The binder covered a groove between a strand and a helix of small ubiquitin-related modifier (SUMO), where a hydrophobic floor is bordered by mostly basic side chains.

Target sequence: MSDDNSDAKPAEGSGSGDQQYIKLKVMGQDNSEIHFKVKMTTQMRKLKESYCQRQGVPINSLRFLFDGQRINDDQTPKELEMTDNDIIEVYQEQTGGGEH

Starting minibinder, 88 residues: PPLNYMTEEDRQILLRAVRSGENRKEYVDYLEIAVSYLAEKHGLSERDIDILFYYIERYAEAGVARERVAERIYELMSARARAAAAAQ

Computed backbone of the complex, before any changes:
Amino acid sequence: MSDDNSDAKPAEGSGSGDQQYIKLKVMGQDNSEIHFKVKMTTQMRKLKESYCQRQGVPINSLRFLFDGQRINDDQTPKELEMTDNDIIEVYQEQTGGGEH
Amino acid sequence: PPLNYMTEEDRQILLRAVRSGENRKEYVDYLEIAVSYLAEKHGLSERDIDILFYYIERYAEAGVARERVAERIYELMSARARAAAAAQ
Repeated sequence: MSDDNSDAKPAEGSGSGDQQYIKLKVMGQDNSEIHFKVKMTTQMRKLKESYCQRQGVPINSLRFLFDGQRINDDQTPKELEMTDNDIIEVYQEQTGGGEH
Repeated sequence: PPLNYMTEEDRQILLRAVRSGENRKEYVDYLEIAVSYLAEKHGLSERDIDILFYYIERYAEAGVARERVAERIYELMSARARAAAAAQ
């Protein structure tokens, strides 16, 4: 058996029928923009962790918002009704002070 | 300007991604997220990303060890980045 499966090139032009991917734009407070392509069923925890790794910061240091609402780790783009090119805003978690 | 080559830092990003998941579904999700970031960083096309995702899914389903999957994807991305730069 050859481990060269390059001749099994991907199906033409469409995603794998039932797998839908979308591009999400993650906007930092410094106006930076990082793009990720994820499945509609990907748990947002993975995107949050990936973003924090790229920024070199701890996962709990950032708050991720979609349409002004905090994104929870167990939510998916499908549950949040996200669509292609939707924007996720990132803010620093407040430290040492209560919210007023 | 022409696309640049993939770096050792990029290789480490892919390796970290495959090491982040408890199981195949998890590491594939992390790897695809990392690939989408790196592919756009290096100017690869949306079709290139679709092709890379296809191979990730196929290698993972075939039981290829996760670090070896990351290595093969790094090689594919490197070849695509060089090809894109040469065609500029």

Binder helix 2 lay along the groove, with further contacts from helices 1 and 3. All structures and binding outcomes here were computed; none was measured. Each binder variant was compared with the reference, the best design up to that point, initially the starting sequence.

## Variant 1

The substitutions were E to D at position 32, F to Y at 53 and Y to P at 54. E32 had hydrogen-bonded to target Y21 and paired with K39, F53 had rested against target Y21 and K37, and Y54 against target P10. Predicted binding was greatly reduced, and no reliable complex emerged. Proline may have disrupted helix 3, although the three effects could not be separated.

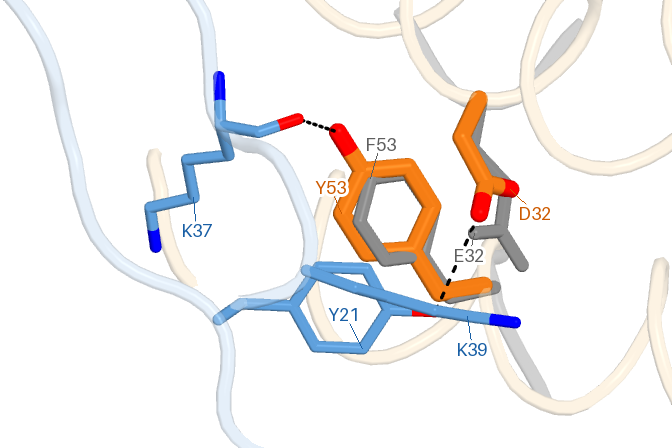
E to D at 32 and F to Y at 53 beside target Y21, K37 and K39, with old side chains gray, new ones orange and target residues blue. Here and below, any dashes link polar atoms that lie close in one sampled model; some don't hold up in repeat predictions, and the text doesn't count them.

## Variant 2

I to V at position 33 accompanied D to E at 50 and F to L at 53. I33 had contacted target F36, V38 and K46, while D50 and F53 both engaged target K37. The calculation strongly disfavored the combination and could not place the binder confidently. Shrinking two hydrophobic side chains may have left the interface underfilled.

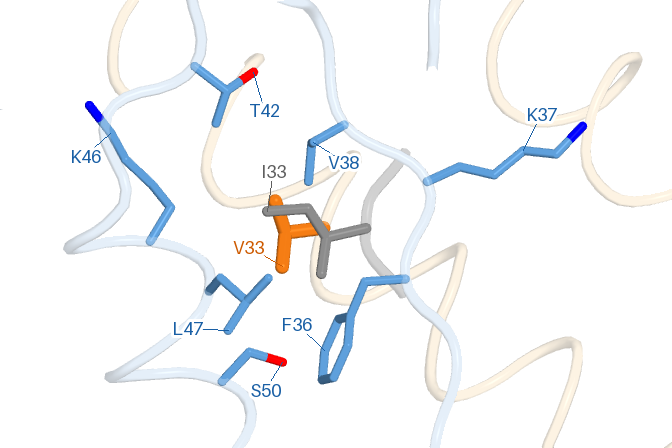
I to V at 33 among target F36, V38, K46 and L47.

## Variant 3

F to A at position 53 removed the ring that lay against target Y21 and K37. This substitution alone was predicted to be highly deleterious. The binding mode became uncertain, suggesting that the interface relied on packing that a methyl group could not supply.

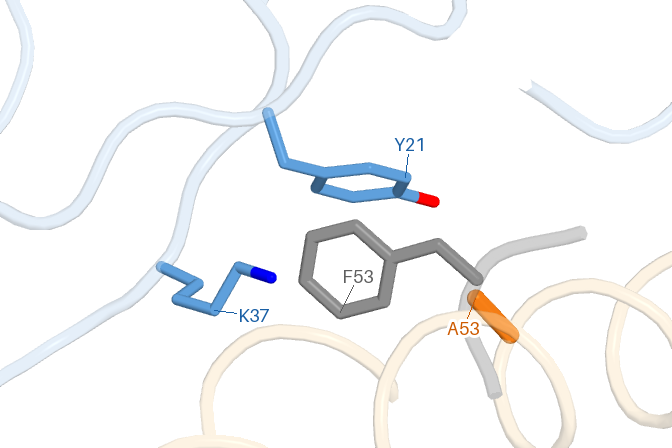
F to A at 53 beside target Y21 and K37.

## Variant 4

E to S at position 26 replaced an acid that formed salt bridges with target R45 and K46. Predicted binding was essentially unchanged. Serine only grazed target K46, so these bridges appeared dispensable.

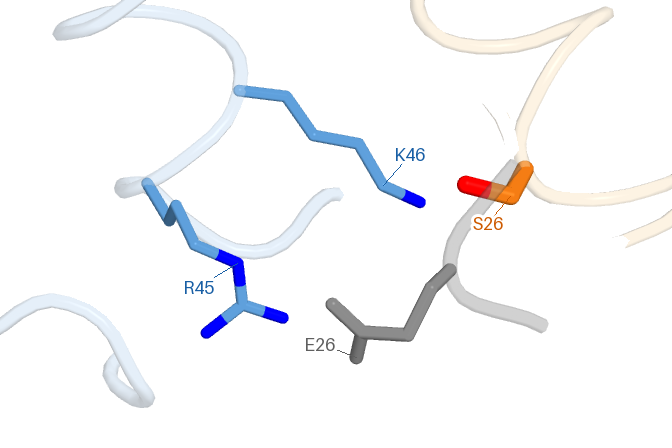
E to S at 26 near target R45 and K46.

## Variant 5

The same partner of target R45 and K46 was changed from E to L at position 26. Predicted affinity was far lower, with no dependable pose. Since serine had been tolerated, lost charge was an insufficient explanation; a hydrophobic side chain may have suited this polar rim poorly.

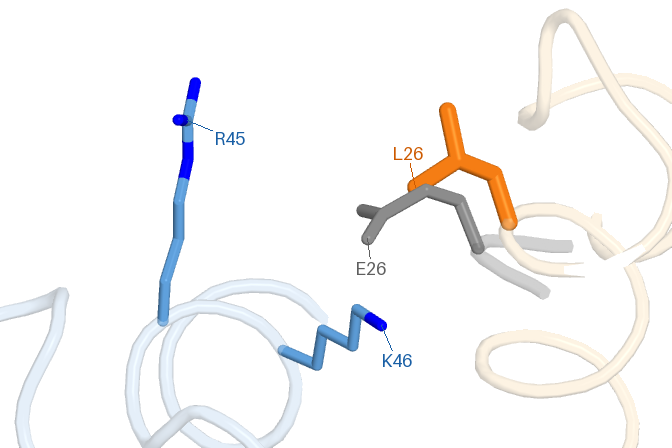
E to L at 26 near target R45 and K46.

## Variant 6

This variant combined E to K at position 32, I to V at 51 and R to K at 72. Only E32 had steady target partners, Y21 and K39. The set was computed to be very unfavorable, leaving the binder's placement unresolved. Repulsion between K32 and target K39 was a plausible contributor.

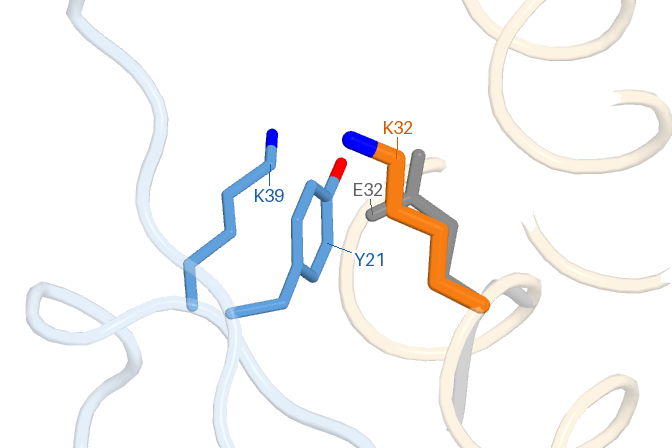
E to K at 32, superposed on the reference pose, with target Y21 and K39.

## Variant 7

E to Q at position 32 neutralized the side chain that engaged target Y21 and K39 while preserving its size. Predicted binding was reduced. Glutamine lost the hydrogen bond and salt bridge and merely brushed target K37 and K39, implying that the charge helped hold this side chain in place.

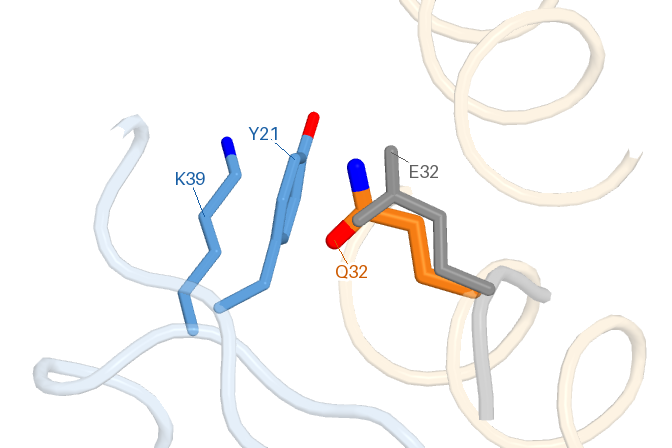
E to Q at 32 beside target Y21 and K39.

## Variant 8

D to L at position 29 was combined with E to Q at 32 and Y to A at 54. D29 had bridged target K39 and K46, E32 had shared target K39, and Y54 had touched target P10. The variant was heavily disfavored by the calculation and yielded no credible complex. Removing neighboring acids probably left the target lysines poorly compensated.

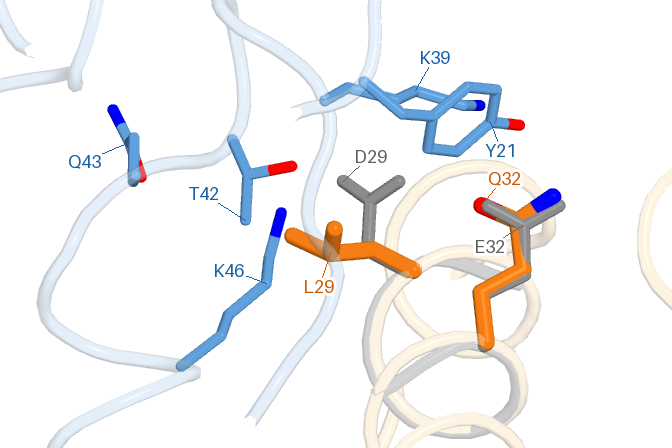
D to L at 29 and E to Q at 32, superposed on the reference pose, with target Y21, K39 and K46.

## Variant 9

E to Y at position 40 replaced a residue that touched and hydrogen-bonded to target H35. Predicted binding was greatly improved, and this variant became the reference. Tyrosine lay against target K23, H35 and F36, its broad ring apparently offering the strand more than the hydrogen bond had.

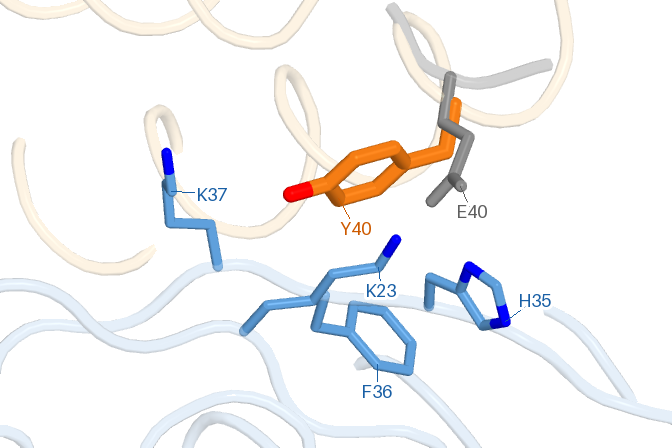
E to Y at 40 beside target K23, H35 and F36.

## Variant 10

The substitutions were E to A at position 26, Y to E at 37 and F to L at 53. E26 had paired with target R45 and K46, Y37 had covered target I34, F36 and R54, and F53 had met target Y21 and K37. Predicted affinity was much lower. A26 lost its salt bridges, yet E37 and L53 kept their neighbors, and E37 added a bridge to target R54. The contacts explained little, although losing two rings and placing an acid by the hydrophobic floor may have been costly.

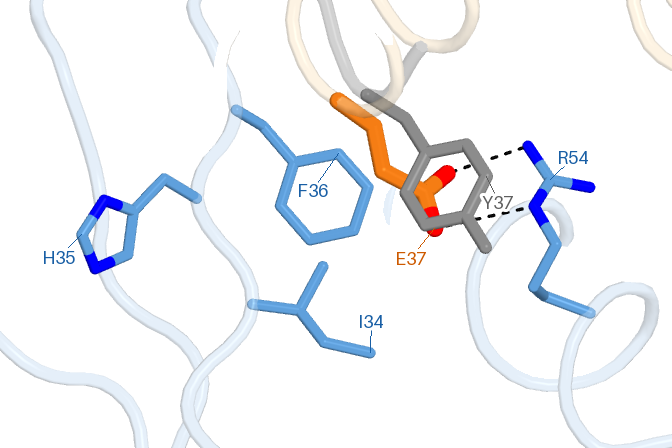
Y to E at 37 beside target I34, F36 and R54.

## Variant 11

D to Y at position 29, I to M at 33 and E to K at 46 were made together. D29 had paired with target K39 and K46, I33 had occupied the groove, and E46 had paired with target K23 and K37. The combination was predicted to be severely deleterious. No pose was well defined, possibly because charge complementarity was lost at two sites.

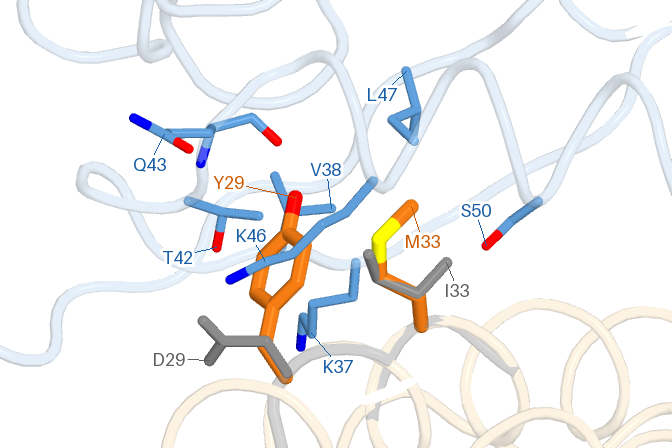
I to M at 33 and D to Y at 29, superposed on the reference pose, with target V38, T42 and K46.

## Variant 12

S to R at position 20, Y to W at 59 and V to I at 64 altered residues without persistent target contacts. The set was computed to be favorable, and all three were carried into the new reference. From its loop, R20 formed a salt bridge with target E49 and leaned on Q53, whereas W59 and I64 gained no partners. Binder K25 no longer approached the like-charged target K46, and binder E26 lost its bridge to target R45. Arginine was the likeliest contributor, but was not tested alone.

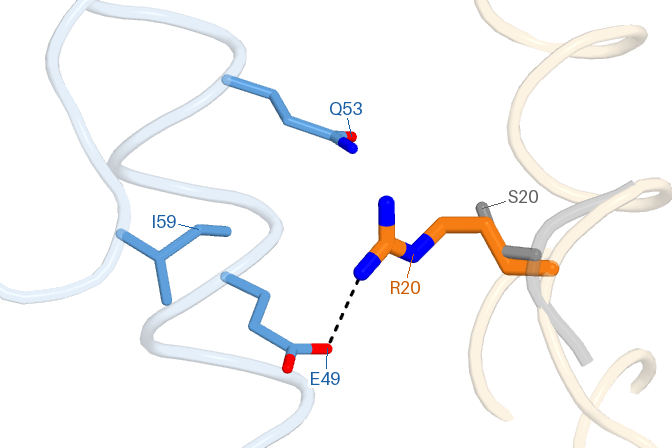
S to R at 20 near target E49 and Q53, with the previous binder superposed on the new pose.

## Variant 13

Y to D at position 30 came with I to M at 33 and W to Y at 59. Y30 had contacted target K46 and hydrogen-bonded to E49; I33 sat in the groove, and W59 had no steady partner. Predicted binding was sharply reduced. D30 paired with target K46 but approached target E49, while M33 also reached target L47. Binder R20 and D29 lost their respective bridges to target E49 and K46, suggesting that the added acid disturbed the charge network.

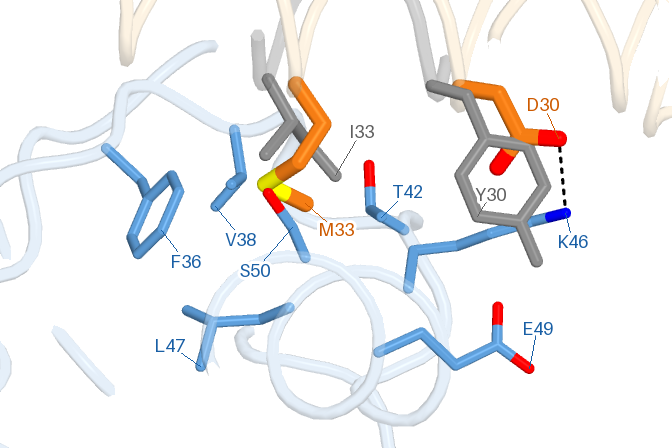
I to M at 33 and Y to D at 30 among target F36, K46, L47 and E49.

## Variant 14

I to V at position 64 reverted a loop residue that lacked stable target contacts. The substitution was predicted to be neutral, and the reference kept isoleucine. Valine also found no partner, so the earlier gain probably arose from position 20, 59 or both.

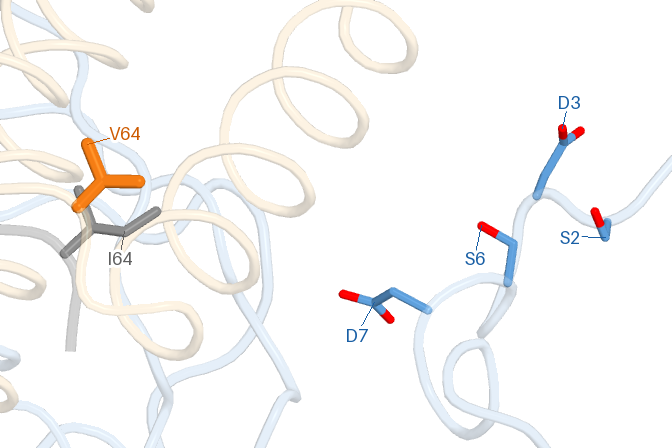
I to V at 64, shown with target S2, D3, S6 and D7.

## Variant 15

This variant carried I to Y at position 13, S to L at 36 and R to F at 58. I13 had touched target R54, S36 had nestled against target F36 and hydrogen-bonded to the K37 backbone, and R58 had no lasting contact. The calculation strongly disfavored the set, giving no trustworthy pose. A leucine side chain cannot form that hydrogen bond and may also have crowded the strand.

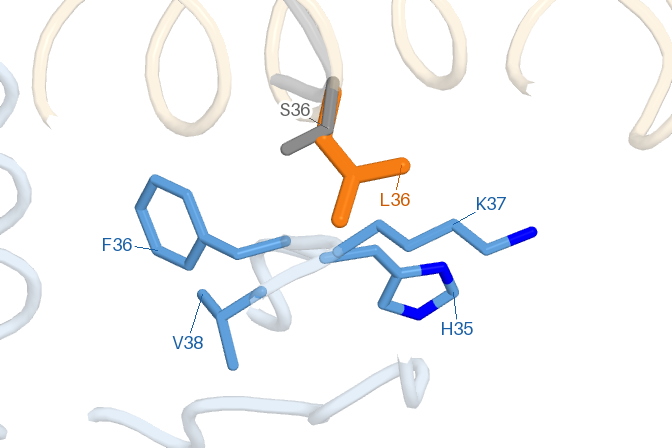
S to L at 36, superposed on the reference pose, with target F36 and K37.

## Variant 16

Y to F at position 40 removed the hydroxyl from the ring contacting target K23, H35 and F36. Predicted affinity was about the same, and tyrosine was retained. Phenylalanine kept these partners, pointing to the ring as the useful feature.

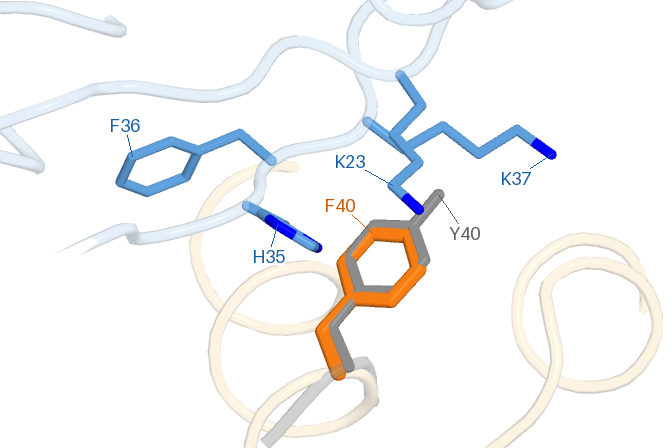
Y to F at 40 beside target K23, H35 and F36.

## Variant 17

E to D at position 32 was joined by Y to A at 40 and E to Q at 61. E32 had engaged target Y21 and K39, Y40 had covered the strand around target H35, and E61 had skimmed target G15. The result was computed to be unfavorable. D32 made only glancing contacts, and A40 and Q61 no steady ones. Both the shorter acid and the missing ring could have contributed.

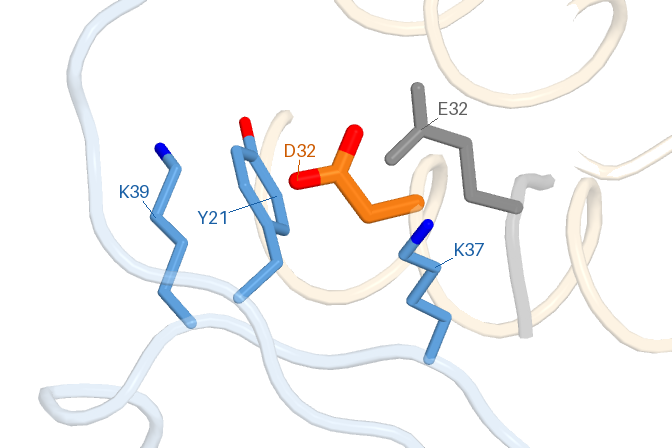
E to D at 32 beside target Y21, K37 and K39.

## Variant 18

E to D at position 26 shortened the acid paired with target K46. Predicted binding was effectively unchanged, and the reference stood. Aspartate preserved the bridge, consistent with a rim position that accepted polar side chains of different lengths.

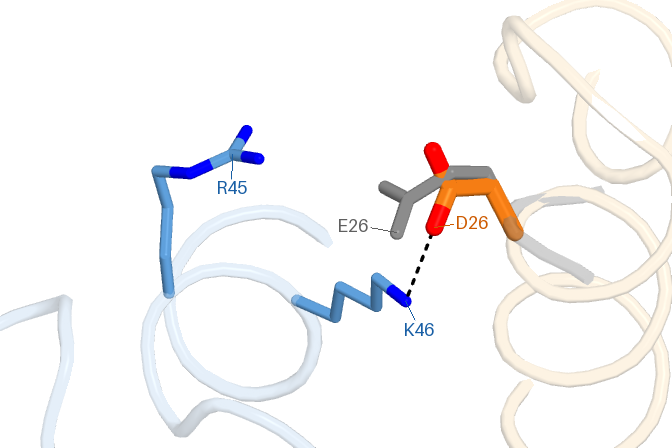
E to D at 26 near target R45 and K46.

## Variant 19

E to R at position 26, E to F at 32 and Y to I at 40 were combined. The acids had paired with target K46 and K39, respectively, and the ring had met target K23, H35 and F36. Predicted affinity was far lower, and the complex was poorly defined. Charge reversal, a lost salt bridge and diminished packing were all possible causes.

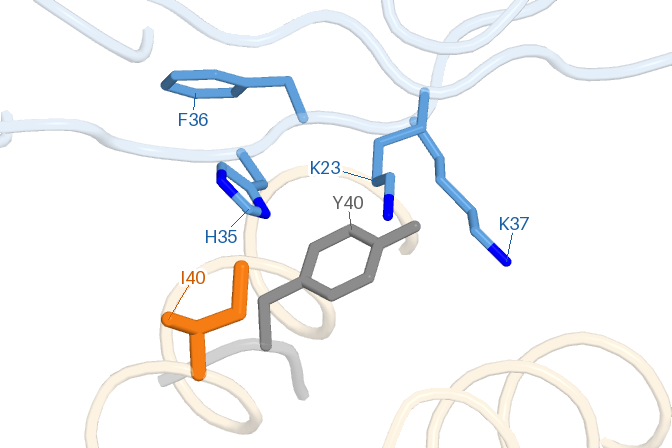
Y to I at 40 beside target K23, H35 and F36.

## The preferred interface

The best design was variant 12, whose predicted binding was greatly improved over the start. It carried S to R at position 20, E to Y at 40, Y to W at 59 and V to I at 64.

Final sequence: PPLNYMTEEDRQILLRAVRRGENRKEYVDYLEIAVSYLAYKHGLSERDIDILFYYIERWAEAGIARERVAERIYELMSARARAAAAAQ

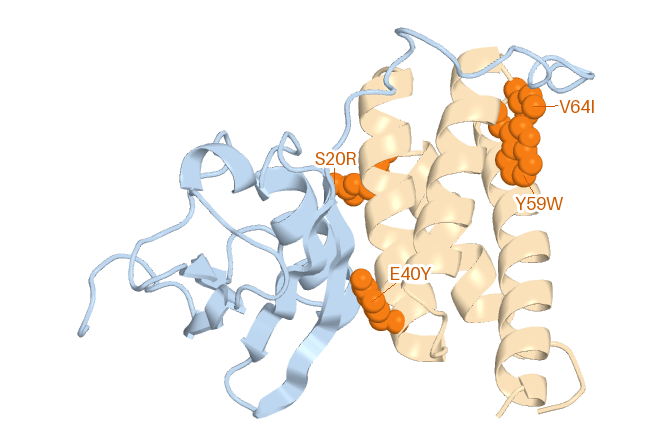
The final complex, with the target pale blue, the binder pale orange and side chains differing from the start as orange spheres.

The predictions favored a binder that covered the groove with hydrophobic side chains and met the surrounding lysines with acids. Single substitutions gave the clearest support to an aromatic ring at binder position 40 against target K23, H35 and F36, phenylalanine at 53 against target Y21 and K37, and glutamate at 32 reaching target Y21 and K39.

Combined substitutions supported, less certainly, binder Y30, I33 and Y37 along the groove, a small hydrogen-bonding serine at 36, acids at 29 and 46, and arginine at 20 opposite target E49. Binder D50 and E57 supplied further salt bridges to target K37 and K39. Position 26 accepted glutamate, aspartate or serine, but not leucine. Overall, the predictions argued against trimming the interface rings, adding bulk at 36, placing an acid at 30 or 37, and presenting hydrophobic or basic residues where acids had met the target's lysines.